Designing a minibinder for an SCP2 sterol-binding domain

The target is an SCP2 sterol-binding domain-containing protein from a Chloroflexota bacterium: MDIQKLFDNDVPAWLTANAATARRVGAKYGFNITGDGGGKWFLDLSSTGPQIERSAGQRADCTITISAADFETLWGNLAAGESLYYSGRLWVSGDEMLALNLRDVLQRIKTAVG

The starting binder is a 65-residue miniprotein: SLRERQARIAERFVERYFSGDAEAFARAAEAYLRRHGLSSAEAPFHLFDMLYEIMKEVERRRAAQ

This is the structural model for those sequences.
């Protein structure tokens, strides 16, 4: 998959089409996708958003750190997130409980972009 | 450790969605296991899915009030 296209093109388009739904999450997320094909993004799903952009050091409530390869596994099956988390391949910093809300948003985006 | 991370996540979930009432959470967790045909020994492998479903149930009930 093309992770940079997902975060740079597909997610912004979804946020534009679903702004009210996205904003109801009320949280700010960081994505630190390591390795070839990765990158760093900041996703604002709060009243100041919704928006996503390449990270410039914005403070997030919950930051997900994962390799590009493991992100592709996760995107293929979002339920794999728990296994990745417990094996130490998906790292969550900040408020770990907010990852539950993020799963719902990611599933909606995945359904929309097919 | 894995068990420490699971305990931390569950503790924060109970605080946020059950106001710290661990007994009420335990009842919701038992109901989940029963609905899905899971034993208590299997529960740690389903923690995230269980918390997600319980969260959606709690949010739905609060929206209906």
């Amino acid at each position: 998959m093309d992770i940079q296209k997902l975060f740079d093109n597909d997610v912004p388009a979804w946020l534009t089409a679903n702004a009210a739904t996205a904003r109801r999450v009320g949280a700010k997320y960081g994505f630190n996708i390591t390795g070839d094909g990765g990158g760093k993004w900041f996703l604002d799903l709060s009243s100041t958003g919704p928006q996503i952009e390449r990270s410039a050091g914005q403070r997030a409530d919950c930051t997900i750190t994962i390799s590009a390869a493991d992100f592709e596994t996760l995107w293929g099956n979002l339920a794999a997130g728990e296994s990745l988390y417990y094996s130490g391949r998906l790292w969550v910093s900040g408020d770990e409980m907010l990852a539950l809300n993020l799963r719902d948003v990611l599933q909606r985006i995945k359904t929309a972009v097919g | 450790s894995l068990r420490e991370r699971q305990a931390r996540i569950a503790e924060r979930f109970v605080e946020r969605y059950f106001s710290g009432d661990a007994e009420a959470f335990a009842r919701a967790a038992e109901a989940y296991l029963r609905r899905h045909g899971l034993s208590s020994a299997e529960a740690p492998f389903h923690l995230f899915d269980m918390l997600y479903e319980i969260m959606k149930e709690v949010e739905r009930r609060r929206a209906a009030q």

The site on the target is mostly helical. It offers hydrophobic and aromatic side chains (Ala79, Tyr85, Tyr86, Met97, Leu98, Leu100), acids (Glu82, Glu96, Asp104 and the loop residue Asp95), and other polar groups (Asn101, Arg103, Gln107).

All structures here are computer models, and all effects on binding are predicted from them, not measured. Each variant is compared with the parent, the best design so far. The first parent is the starting binder, which the modelling cannot place reliably on the target.

What happens when the binder takes Arg16Phe in its first helix together with Tyr52His in its third?

Prediction: The variant ranks lower and is dropped. Neither it nor the parent has a dependable pose, so contacts offer no explanation, and the loss cannot be assigned to either change.

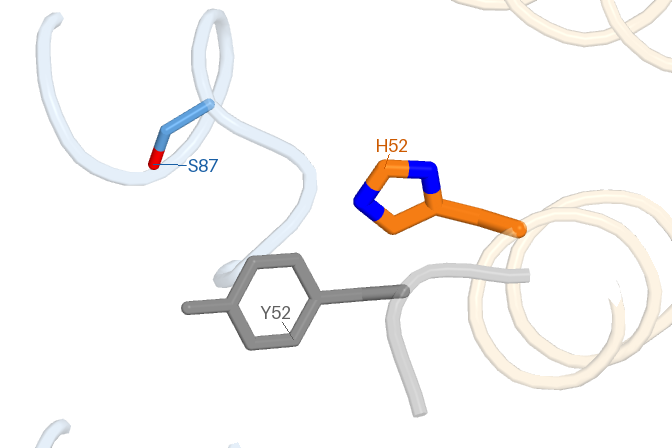
Tyr52His near target Ser87, with the old binder laid onto the new pose; in close-ups the old side chain is gray, the new one orange and target residues blue. Only one of the repeated predictions is pictured each time, with dashes for its possible hydrogen bonds; the text counts only contacts that most of the models share.

How does Phe13Asp, in the first helix, fare?

Prediction: The effect is negative, with the pose still uncertain. Aspartate forms helices poorly and puts a charge in place of a hydrophobic ring, and either could be the cost.

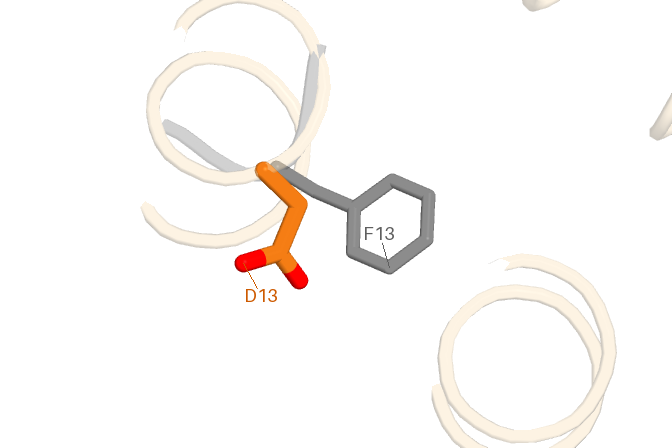
Phe13Asp, with the old binder laid onto the new pose and no target residue close enough to draw.

What does Leu47Phe do in the third helix?

Prediction: The ranking is about level, so the parent stays. The variant does show a backbone hydrogen bond from Phe47 to target Glu82, but such a bond does not require an aromatic side chain.

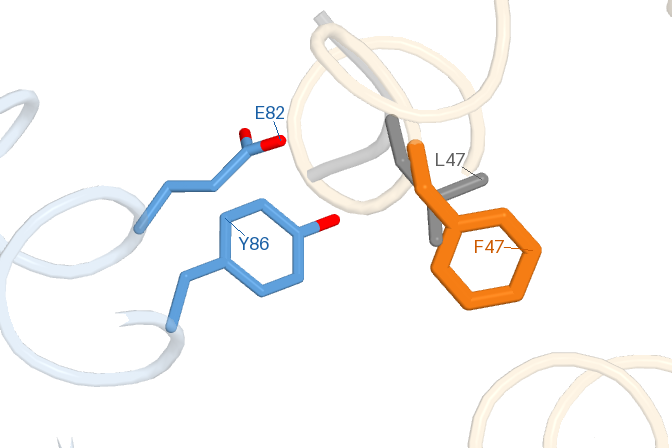
Leu47Phe with target Glu82 and Tyr86.

What follows from Arg16Val in the first helix?

Prediction: This is a loss, and the binder's placement remains unresolved. Valine is branched close to the backbone and suits helices less well than arginine, which may contribute.

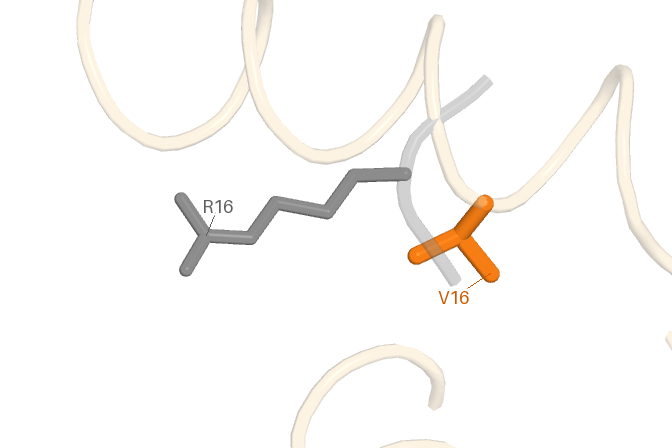
Arg16Val, with the old binder laid onto the new pose and no target residue within drawing range.

How does the third helix respond to Leu51Ala?

Prediction: The variant ranks lower. With no trustworthy pose on either side, the loss of hydrophobic bulk is only a plausible cause.

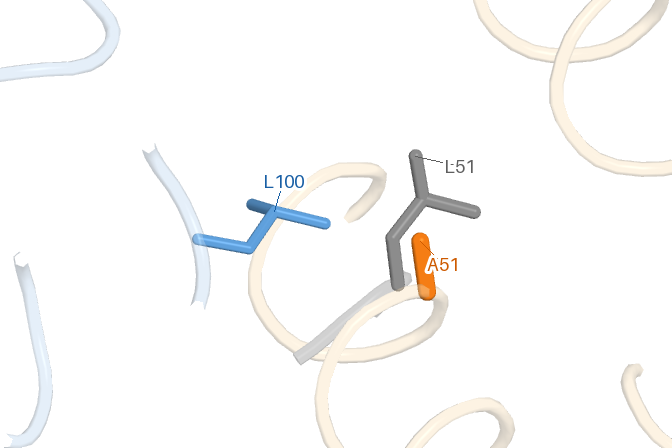
Leu51Ala with target Leu100.

What is the effect of Arg5Lys in the first helix?

Prediction: Little changes. Both side chains are long and positively charged, and the binder still has no settled position.

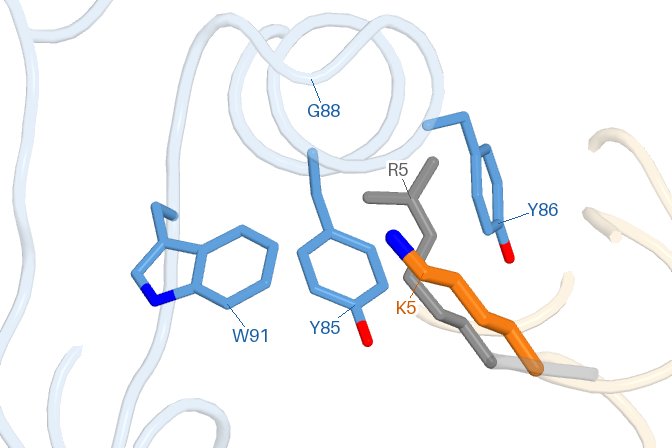
Arg5Lys with target Tyr85, Tyr86, Gly88 and Trp91.

Where does Ile9Met, in the same helix, leave the design?

Prediction: It ranks about the same. A flexible hydrophobic side chain replaces a branched one without resolving the pose.

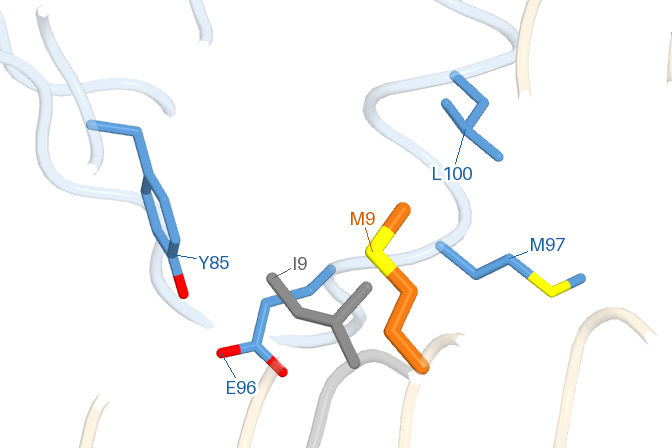
Ile9Met with target Tyr85, Glu96, Met97 and Leu100.

What about Leu2Met, at the beginning of that helix?

Prediction: The effect is roughly neutral. The two residues are similar in size and character, the pose stays doubtful, and the starting binder remains the parent.

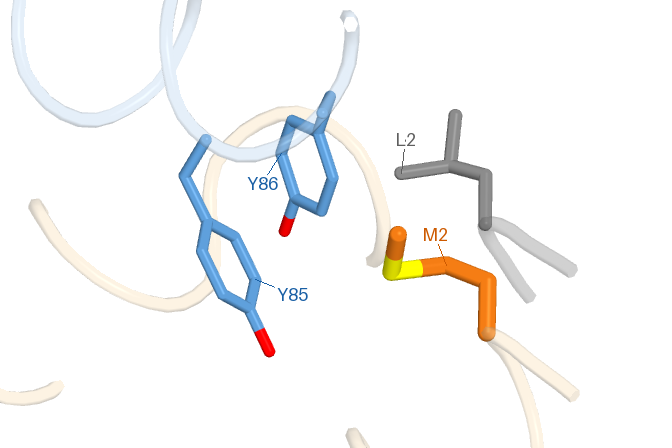
Leu2Met with target Tyr85 and Tyr86.

What comes of Asp49Asn in the third helix?

Prediction: The gain is large, and this variant becomes the parent. The previously uncertain binder now has a defined pose. Asn49 hydrogen-bonds to the backbone of target Ala79 and to target Glu82 and Arg103. It also rests against Glu82 and makes a backbone hydrogen bond with it.

Asparagine is nearly the same shape as aspartate, but it is neutral and can donate hydrogen bonds as well as accept them. The likely explanation is that aspartate would be repelled by Glu82, whereas the amide can partner both that acid and the basic Arg103.

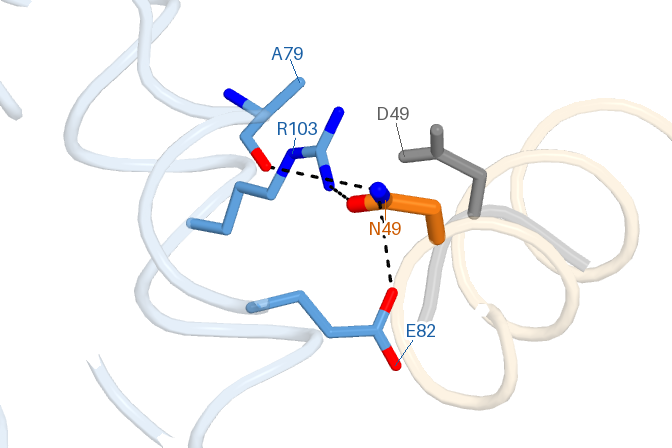
Asp49Asn with target Ala79, Glu82 and Arg103.

How does Tyr52Ile, one helical turn further along, compare with this parent?

Prediction: It ranks far lower and is set aside. Tyr52 lies against target Arg103 and Asp104, and with isoleucine the reliable pose disappears. A broad ring with a polar tip probably covers these charged side chains in a way that a short aliphatic group cannot.

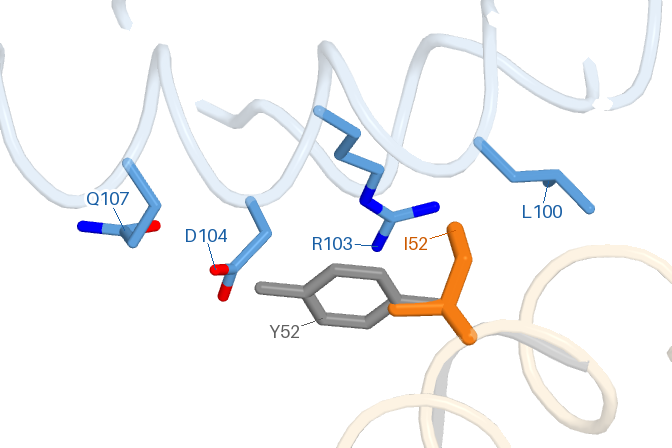
Tyr52Ile with target Leu100, Arg103, Asp104 and Gln107.

What does Tyr17Leu bring to the first helix?

Prediction: The effect is negative, so Tyr17 stays. The tyrosine only grazes target Asn101, and leucine makes no consistent contact.

Other contacts rearrange. Binder Phe13 meets target Met97 while binder Arg12 leaves it, and binder Arg16 forms a salt bridge with target Asp95. Binder Phe48 moves from target Leu100 to Tyr85, and binder Pro44 loses its backbone hydrogen bond to target Tyr86. Tyr17 may therefore help position its neighbours.

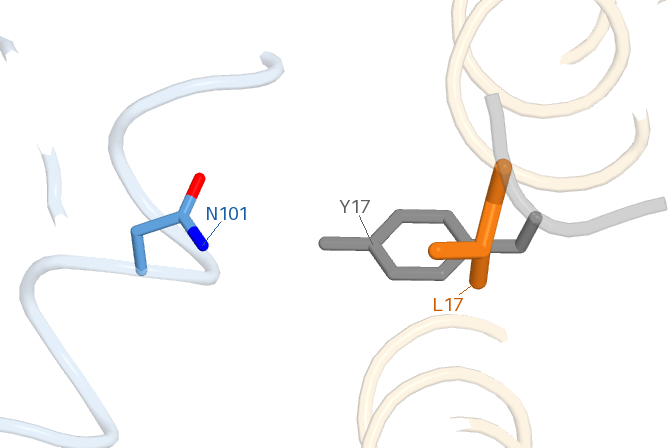
Tyr17Leu with target Asn101.

What happens with Lys56Ile in the third helix?

Prediction: The variant ranks higher and is the new parent. Lys56 leans on target Asp104 and forms a salt bridge with it, but also sits near the positive charge of target Arg108. Isoleucine keeps the contact with Asp104 and removes both charge interactions. Relief from repulsion may outweigh the lost bridge, a reminder to judge a charge by all its neighbours.

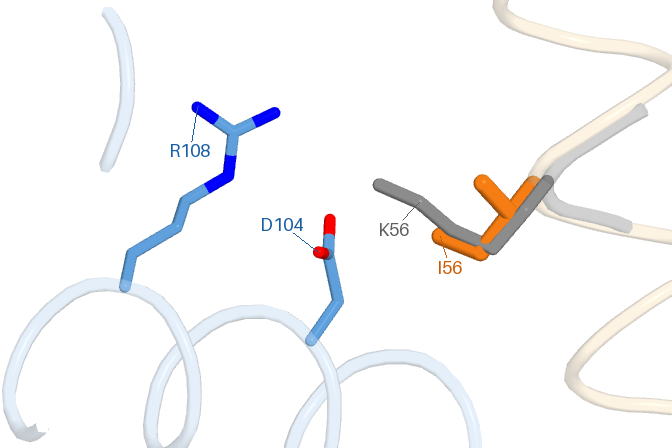
Lys56Ile with target Asp104 and Arg108.

How do Phe45Leu and Leu47Phe perform together in the third helix?

Prediction: The pair gives a gain, and both changes are carried forward. Their own contacts hardly differ: position 45 still just brushes target Glu82 and Tyr86, and position 47 keeps its backbone hydrogen bond to Glu82.

The differences lie elsewhere. Binder Phe48 leaves target Ala99 and Leu100 for Tyr85 and Tyr86, binder Met55 reaches target Asn101, and binder Arg5 loses a salt bridge with target Glu96. The pair may seat the helix better. Leu47Phe was neutral alone, but on a different parent, so neither change can take the credit.

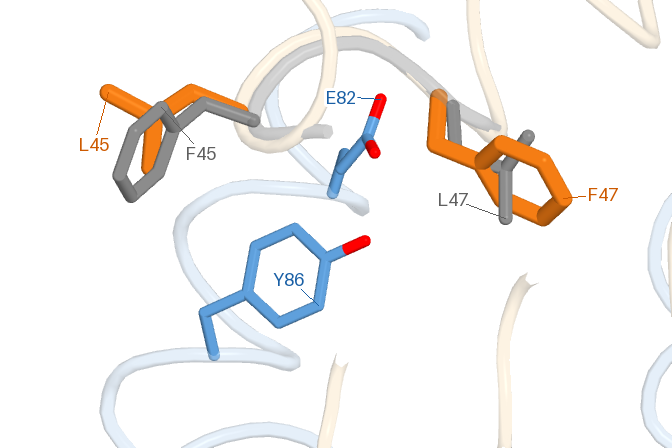
Phe45Leu and Leu47Phe with target Glu82 and Tyr86.

What does Ser19Gly do in a binder loop?

Prediction: The ranking barely moves, and the change is not kept. Neither residue makes lasting contact with the target. Binder Met55 loses touch with target Asn101 and binder Glu59 approaches the like-charged target Asp104, without evident cost.

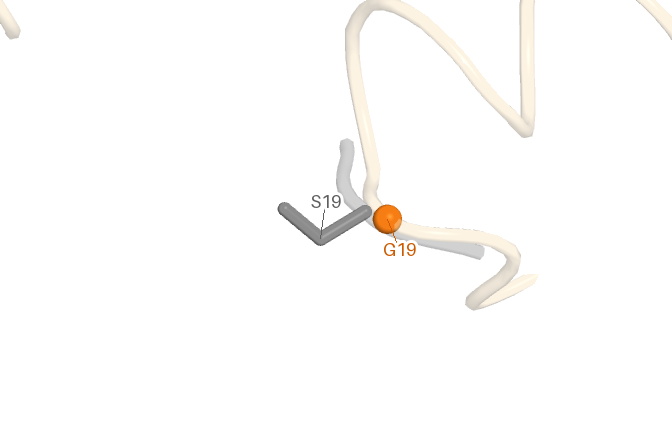
Ser19Gly, with no target residue near enough to draw.

What is the result of Ala43Met in the third helix?

Prediction: There is no clear gain or loss, so Ala43 stays. Neither side chain engages the target consistently. Contacts from binder Leu2 to target Tyr86 and from binder Met55 to target Asn101 lapse, suggesting that they are dispensable.

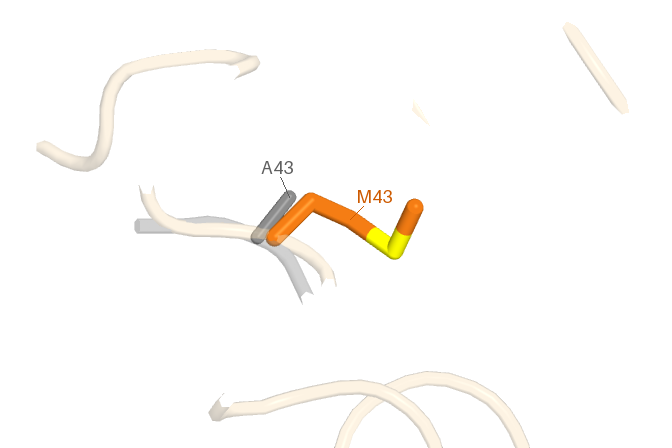
Ala43Met, with no target residue in drawing range.

How does Phe13Ile, in the first helix, turn out?

Prediction: It is a loss, and the parent stands. Phe13 rests on target Leu100, whereas isoleucine contacts Met97 instead. Binder Arg5 regains its salt bridge with target Glu96, but this does not compensate. Since aspartate also ranked lower here, the size and shape of the ring seem to matter, beyond hydrophobicity alone.

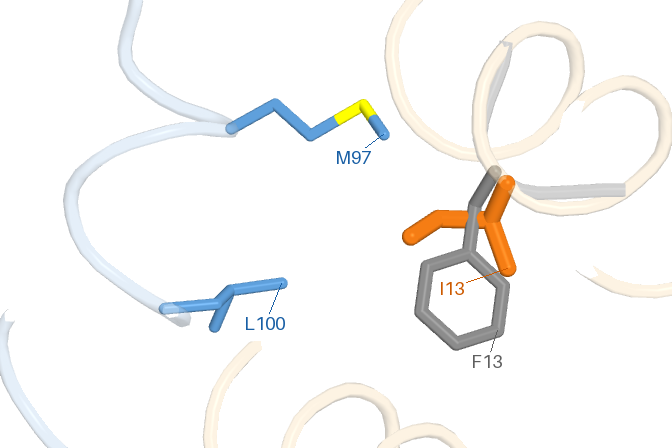
Phe13Ile with target Met97 and Leu100.

The best design carries Phe45Leu, Leu47Phe, Asp49Asn and Lys56Ile, ranks far higher than the start, and has a confidently predicted interface: SLRERQARIAERFVERYFSGDAEAFARAAEAYLRRHGLSSAEAPLHFFNMLYEIMIEVERRRAAQ

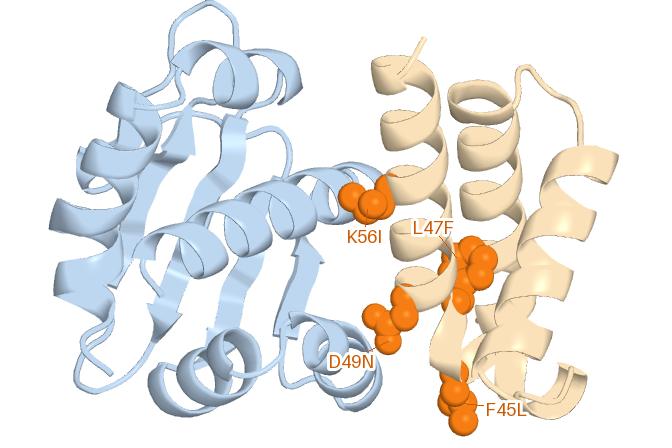
The final complex, with the target pale blue, the binder pale orange and side chains that differ from the start as orange spheres.

For this target, the predictions favor a binder whose third helix presents a neutral amide at position 49 to target Ala79, Glu82 and Arg103. They favor tyrosine at 52 over target Arg103 and Asp104, and an uncharged isoleucine at 56 beside Asp104. With Leu45 and Phe47 present as a pair, binder Phe48 lies against target Glu82, Tyr85 and Tyr86, while backbone hydrogen bonds link this end of the helix to Glu82 and Tyr86.

Target Leu100 is covered by large hydrophobic side chains, the binder's Phe13, Leu51 and Met55. From the first helix, binder Arg12 and Arg16 lie against target Met97, Arg12 pairs with target Asp95, and Gln6 hydrogen-bonds to target Tyr86. Arg12, Gln6, Phe48 and Met55 were never varied, so their roles rest on the modelled contacts alone.

The predictions argue against an acid at binder position 49, lysine at 56, and trading Phe13, Arg16, Tyr17, Leu51 or Tyr52 for the smaller side chains tried. Above all, they favor keeping the ring at 52 and sparing target Glu82 a negatively charged neighbour.